# A minibinder against a Caenispirillum glutathione S-transferase domain protein

The surface covered by this binder, on a glutathione S-transferase domain protein from Caenispirillum, had three parts: a largely nonpolar helical patch, a strand with exposed backbone, and a loop near the C-terminus. The 72-residue minibinder lay across them with its own strands and loops. All structures and binding changes here were computed predictions, not measurements.

Target sequence: MRPIYHLCLQDAWQDAAAAGVYEGSDLDRRDGFIHCSTGDQVAETAARYFPGTDLMLLTIDSTQVEGEVKWEENPRGVFPHIYGRVPLMAVTAVEFLRWTGERHDIPFLFD

Starting binder: MGVKVKVNAKNIPPKVQRAIDEAIEEAYRRNPSLEKAAVFVTPPRGRRKSTAIYIVFFYRNKKPEVIFIEVR

This is the structural model for those sequences.
């Protein structure tokens, strides 16, 4: 398994789980791919783009997505992008990240 | 029961397994067309002391349902 990580709102995860597939946020759909992270990119991504809100952290087996994972550069680094969609069975862990008022509570370390 | 269950974790504590079993049994009682359940278990880690459980129920006759359970 080659894990990549995705941050989304609680409602987005619930809708995707009920539908059987995750197709991305409104932003992901507008950009044409699902924005993902390596483990060491998660905390900064959460702080930069999702301050003030609780999050779901999805661990995704990148070998089981429907489509292609491309590693693409922006000014902050190289990030995995899913051109396609994520069947629920590709999601190997789901974690709730509470907003503490200052940062997201990430109670574990990524490998 | 004829419900196929897939769990994303191994070595599930008995208390957590009972919570999963009870939820699936209740879902089946409410709707016997239940065919499969996908269970996502995230164990306690660091400061979080509860086990988080998401279950997706797949039915023959309706769209999937999602429930969330937290077990201390």
């Amino acid at each position: 398994m080659r894990p990549i990580y995705h941050l989304c709102l609680q409602d987005a995860w619930q809708d995707a789980a009920a539908a059987g597939v995750y197709e991305g946020s409104d932003l992901d759909r507008r950009d044409g791919f699902i924005h993902c992270s390596t483990g060491d990119q998660v905390a900064e991504t959460a702080a930069r783009y999702f301050p003030g809100t609780d999050l779901m952290l999805l661990t995704i087996d990148s070998t089981q997505v429907e489509g292609e994972v491309k590693w693409e550069e922006n000014p902050r680094g190289v990030f995995p992008h899913i051109y396609g969609r994520v069947p629920l069975m590709a999601v190997t862990a789901v974690e709730f990240l509470r907003w503490t008022g200052e940062r997201h509570d990430i109670p574990f370390l990524f490998d | 029961m004829g419900v196929k269950v897939k769990v994303n974790a191994k070595n599930i504590p008995p208390k957590v397994q009972r919570a999963i079993d009870e939820a699936i049994e209740e879902a089946y009682r409410r709707n016997p067309s239940l065919e499969k359940a996908a269970v996502f278990v995230t164990p306690p880690r660091g400061r979080r002391k509860s086990t988080a459980i998401y279950i997706v129920f797949f039915y023959r006759n309706k769209k999937p349902e999602v429930i969330f359970i937290e077990v201390r």

At the outset, binder F40, Y54 and V56 faced the helical patch and neighbouring strands, binder N8 and T42 hydrogen-bonded to strand backbone, and an arginine-rich loop reached toward the target's tail. Each round mutated the parent, meaning the best design so far, and was judged against it.

## The target strand and the arginine loop

Round 1 was T42→Y + F68→I. Binder T42 had hydrogen-bonded to the backbone of target V94 and rested against E95, while binder F68 had no consistent partner. The predicted verdict was reduced binding, and the parent stayed. The variant could not be placed reliably. Tyrosine may have been too long to replace threonine so near the strand, but the two mutations were not separated.

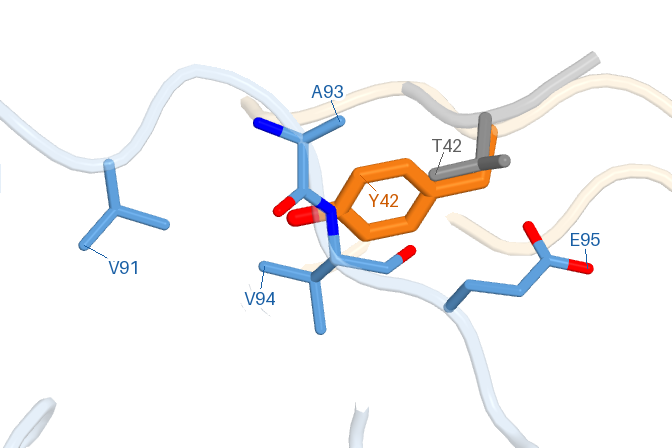
T42→Y laid onto the parent's pose near target V91, A93, V94 and E95, with the old side chain gray, the new one orange and target residues blue. These views use one predicted model apiece and draw its polar contacts as dashes; only those that persist from model to model count as bonds in the text.

Round 2, T42→H + R45→F, changed the same threonine along with binder R45, which had leaned on target F108. There was reason to expect weaker binding, and the pair was dropped. Again no dependable pose emerged. Both rings tried at position 42 were consistent with a need for something small, although neither was tested alone.

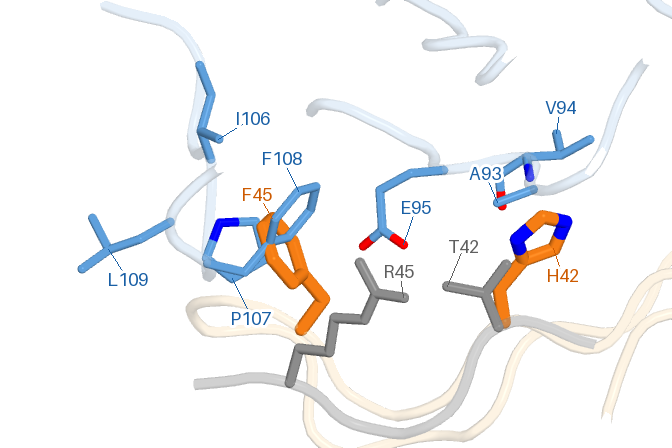
T42→H + R45→F laid onto the parent's pose, beside target A93 to E95 and I106 to L109.

## The helical patch and its rim

Round 3 changed the binder by G46→R + Y54→W. G46 had only grazed target P107, and Y54 had sat against target W13, M56 and V94. What followed was a predicted enhancement of binding, and this became the parent. Binder W54 kept the tyrosine's partners and added target Q14 and F96, as might be expected of a broader ring. Binder R46 lay against target F110, bonded to its backbone and made a backbone hydrogen bond to D111, while binder R45 picked up target P107. Either mutation could have supplied the gain.

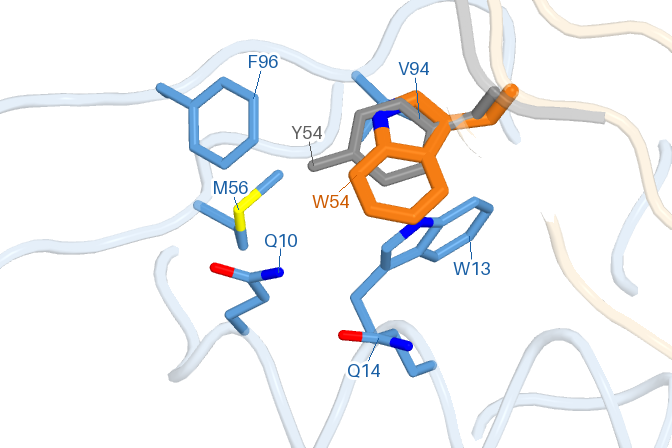
Y54→W among target Q10, W13, Q14, M56, V94 and F96.

Round 4, K6→S, shortened a binder lysine that had lain against target M89. The computed verdict was reduced binding, so K6 stayed. The pose was uncertain, but lysine's long aliphatic stem probably gave the methionine a surface that serine could not.

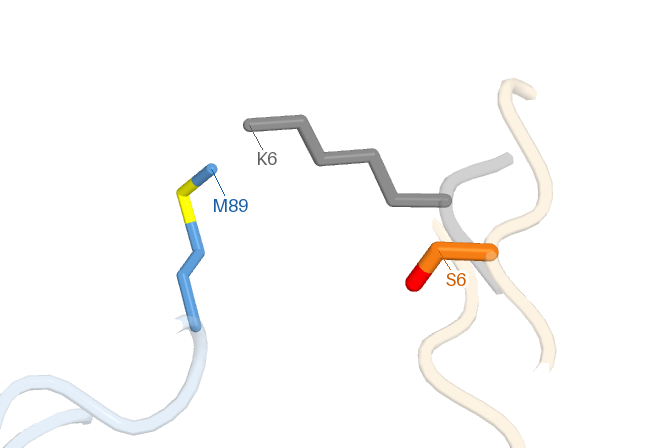
K6→S beside target M89.

Round 5 made V56→E, where the binder's valine had touched target A17 and L88. Binding was expected to be much weaker, and the valine was kept. No trustworthy pose was available. The likely cost was pushing a carboxylate, which prefers water, against nonpolar side chains.

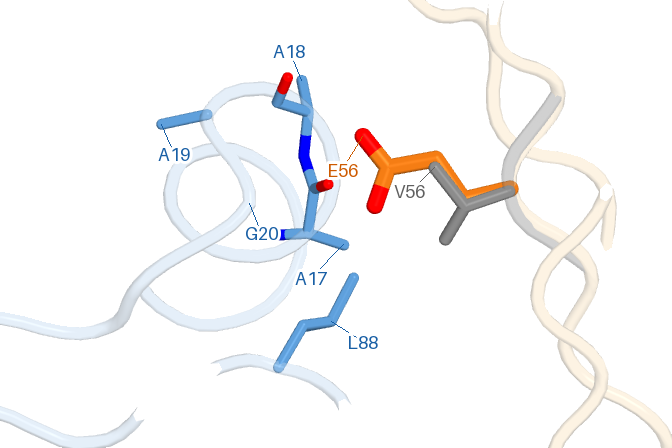
V56→E laid onto the parent's pose near target A17 to G20 and L88.

Round 6 brought N8→D + W54→S. Binder N8 had touched target T92 and hydrogen-bonded to the backbone of V91 and T92, and binder W54 had covered the patch around target W13. Severe impairment followed in the prediction, and the parent stood. The variant had no settled placement. Aspartate lacks asparagine's hydrogen-bond donor and serine offers little of tryptophan's surface, so either could have been responsible.

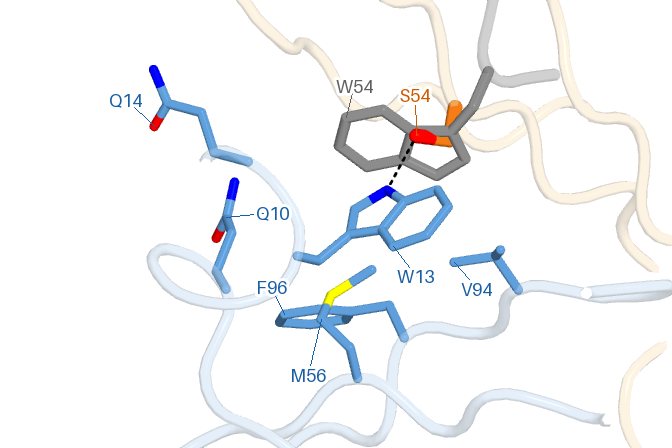
W54→S facing target Q10, W13, Q14, M56, V94 and F96.

Round 7, F40→H + W54→Y, restored the tyrosine on that patch and replaced binder F40, which had contacted target W13, L88 and V91. The modelled verdict was greatly reduced binding, and neither mutation was kept. Without a reliable pose, I could only infer that a polar imidazole suited those nonpolar neighbours poorly, that the smaller ring at 54 covered too little, or both.

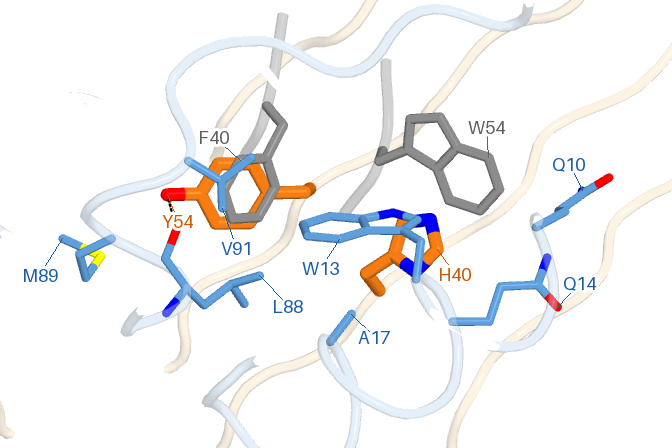
F40→H + W54→Y with target W13, Q14, L88, M89 and V91 among the residues drawn.

Round 8 tested W54→F alone, replacing the indole that had spanned target W13, Q14, M56, V94 and F96. There was reason to expect weaker binding, and W54 remained. Although the geometry was unresolved, this single mutation suggested that aromatic character was not enough and that the indole's size or shape mattered.

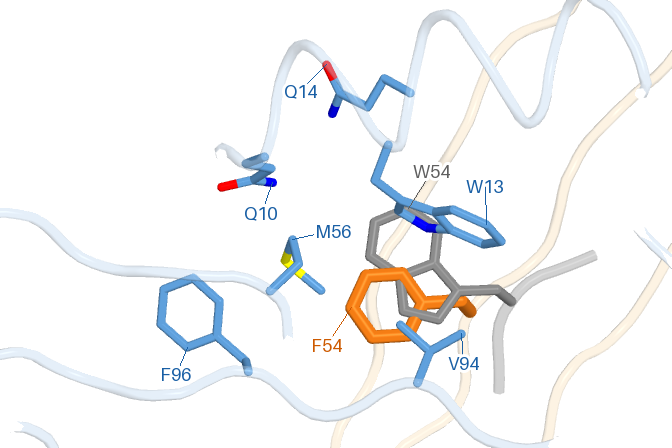
W54→F against target Q10, W13, Q14, M56, V94 and F96.

Round 9 altered the binder by F58→W, at a phenylalanine that had just brushed target A17 and L88. Predicted binding was enhanced, and the mutation was carried forward. W58 hydrogen-bonded to the backbone of target A18, presumably through the indole NH that phenylalanine lacks. Elsewhere, binder F40 gained contact with target M89 and binder R45 with target F108, so a small shift in seating may also have helped.

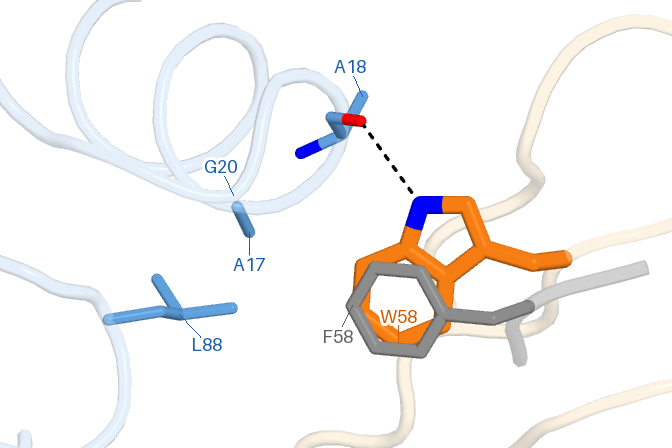
F58→W near target A17, A18, G20 and L88.

## The loops flanking the target strand

Round 10 was N8→Y, at the binder asparagine that in this parent bonded to the backbone of target T92. The verdict was a large predicted loss of binding, so N8 stayed. Y8 rested on target M89 without making that bond. Binder F40 traded target M89 for V91 and V94, and target E95 lost its contact with binder T42 and its salt bridge with binder R45. The bulky ring seemed to disturb the fit along the strand.

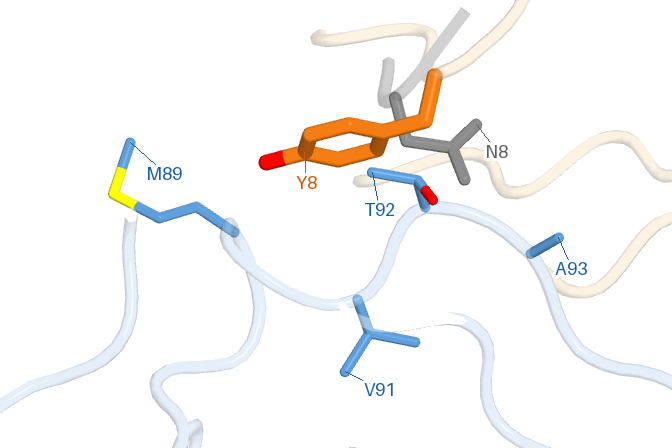
N8→Y beside target M89, V91, T92 and A93.

Round 11 combined R45→N + F68→I. Binder R45 had lain across target E95, P107 and F108, forming a salt bridge with E95, and binder F68 by now touched target F96. Much weaker binding was expected, and the parent was retained. N45 kept only target P107, and I68 had no stable contact. Binder W54 lost target Q10 and Q14, and binder T42 lost target E95, although binder F40 gained target V91. Both shorter side chains plausibly gave up useful reach, but their shares were unknown.

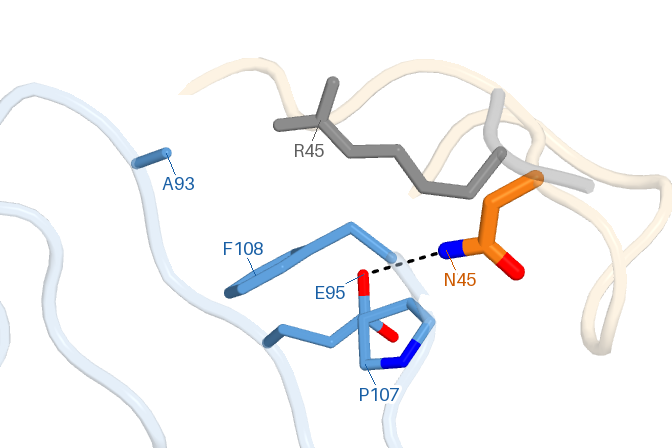
R45→N near target A93, E95, P107 and F108.

Round 12 introduced A9→R at a binder alanine with no lasting target contact. What followed was a large enhancement of computed binding, and the variant became the parent. R9 hydrogen-bonded to the backbone of target T92. A long donor side chain may have reinforced the attachment that binder N8 made at the same spot.

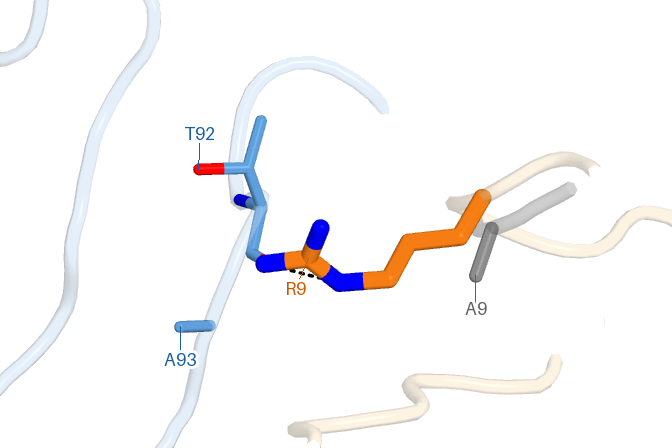
A9→R beside target T92 and A93.

Round 13 made N8→H. The binder's asparagine had touched target M89 and bonded to the backbone of V91 and T92. The predicted verdict was sharply reduced binding, and N8 was kept. H8 retained only the M89 contact, while binder R9 lost its bond to target T92, binder F40 lost target M89, and binder T42 lost target A93. As with tyrosine, a ring apparently could not reproduce the small amide's hydrogen-bond geometry.

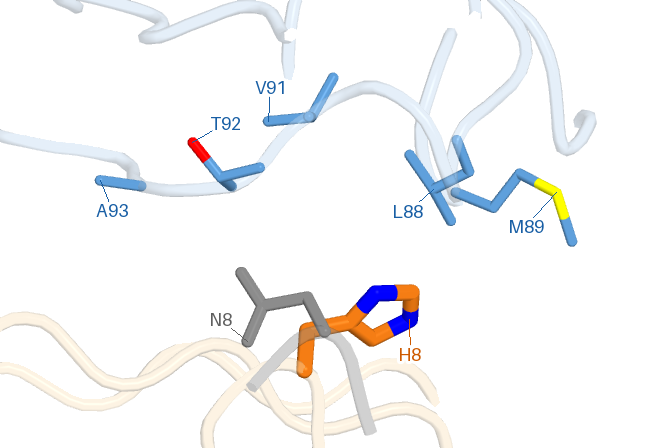
N8→H among target L88, M89, V91, T92 and A93.

## The target's tail and the adjoining strand

Round 14, R46→W, replaced the binder arginine that had rested on target F110 and made a backbone hydrogen bond to D111. Binding was expected to be neither stronger nor weaker, and the parent stayed. W46 settled on target F108 and L109 instead, while binder K6 lost its packing with target M89 and binder R45 its packing with target E95 and P107. The gains and losses may have roughly cancelled.

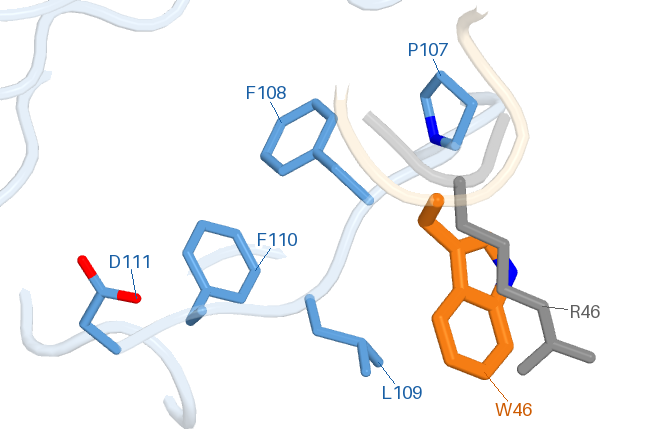
R46→W along target P107 to D111.

Round 15 changed the binder by R9→E + F40→L. R9 had bonded to the backbone of target T92, and F40 had touched target W13, L88, M89 and V91. Essentially no net effect on binding was predicted, and the pair was not adopted. E9 had no persistent contact, L40 kept target W13 and V91, and binder W54 lost target Q10. Leucine seemed an adequate nonpolar substitute. The contacts did not explain why losing R9 cost so little here, which cautioned against crediting round 12 to its hydrogen bond alone.

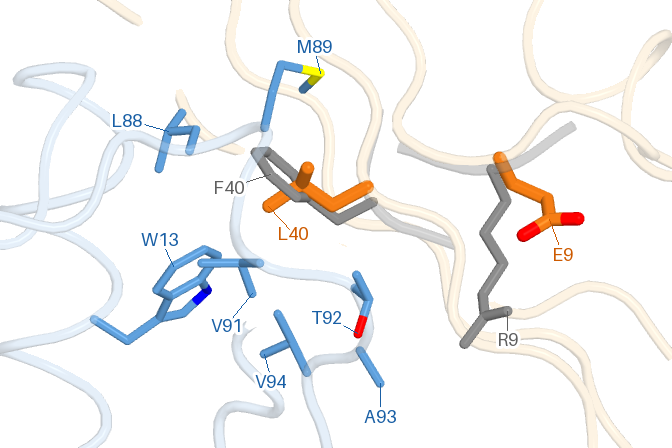
R9→E + F40→L near target W13, L88, M89 and V91 to V94.

Round 16, R46→G, restored the binder's original glycine in place of the arginine that engaged target F110 and D111. The computed verdict was improved binding, and this became the parent. G46 merely skimmed target P107 and F108, but its neighbours rearranged. Binder R45 bonded to the backbone of target L109, giving up P107 and both its packing and its salt bridge with E95, and binder R47 bonded to the backbone of target I106. Glycine's flexibility probably allowed this fit. In hindsight, W54 looked the likelier source of the gain in round 3.

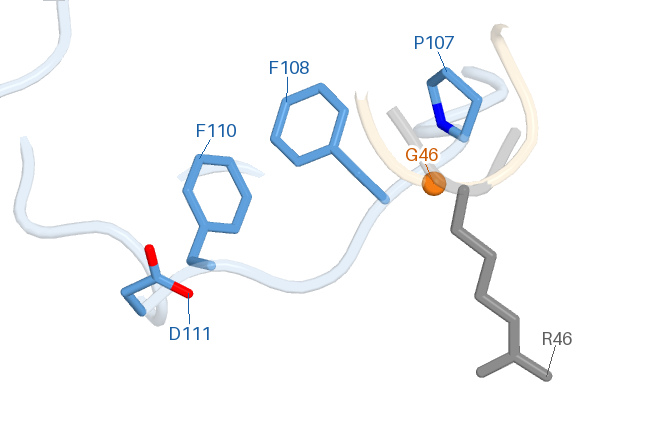
R46→G beside target P107, F108, F110 and D111.

Round 17 was R47→N + R48→K. Binder R47 had formed a salt bridge with target D105, bonded to the backbone of I106, and held P107 through packing and a bond between the main chains. Binder R48 had paired with target E95. There was reason to expect weaker binding, and both arginines stayed. N47 made no sustained contact, and K48 bonded to the backbone of target F96 instead of pairing with E95. Binder R45 returned to target E95 and P107, leaving F108 and L109. A looser hold on the tail was a plausible cause, though neither mutation was isolated.

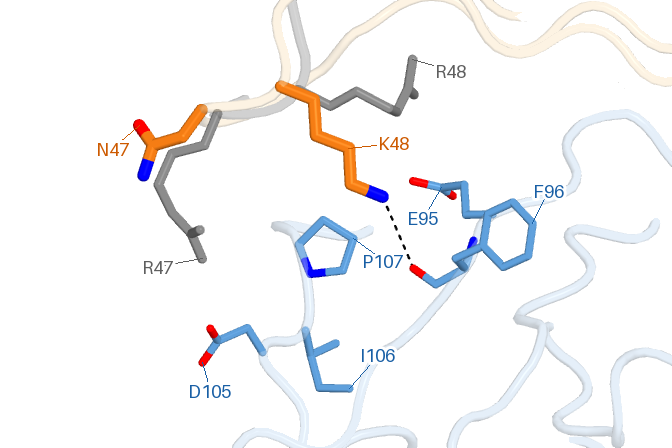
R47→N + R48→K near target E95, F96, D105, I106 and P107.

## The interface as a whole

The best design was the parent from round 16, which carried A9→R + Y54→W + F58→W relative to the start. It was predicted to bind far better than the starting binder, and its interface was modelled with confidence.

Final binder: MGVKVKVNRKNIPPKVQRAIDEAIEEAYRRNPSLEKAAVFVTPPRGRRKSTAIWIVFWYRNKKPEVIFIEVR

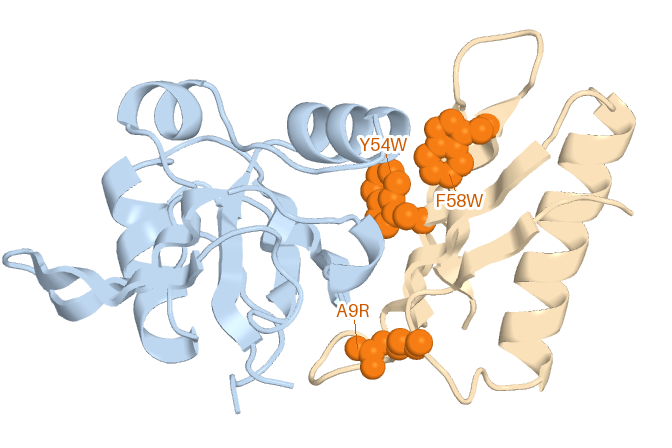
The whole final complex, with the target pale blue, the binder pale orange and the side chains that differ from the start as orange spheres.

On the helical patch, the predictions favored broad nonpolar coverage. That meant tryptophan at binder position 54, over target W13, M56, V94 and F96, with valine at binder 56 and a nonpolar side chain at 40. At the rim they favored a long stem at binder 6 for target M89, and tryptophan at binder 58 to reach the backbone of target A18.

Along the strand and tail, they favored hydrogen bonds to target backbone. Binder N8 was the clearest case, and R9 helped for less certain reasons. The loop fared best with glycine at binder 46 among arginines at 45, 47 and 48, the latter two pairing with target D105 and E95. Support for those arginines, and for binder T42 and F68, came only from paired mutations.

The changes to avoid in the binder, by these predictions, were rings at 8, a negative charge at 56, and smaller side chains at 54 or 6. More tentatively, the same went for rings at 42, a polar residue at 40, and shortening the loop arginines at 45, 47 and 48.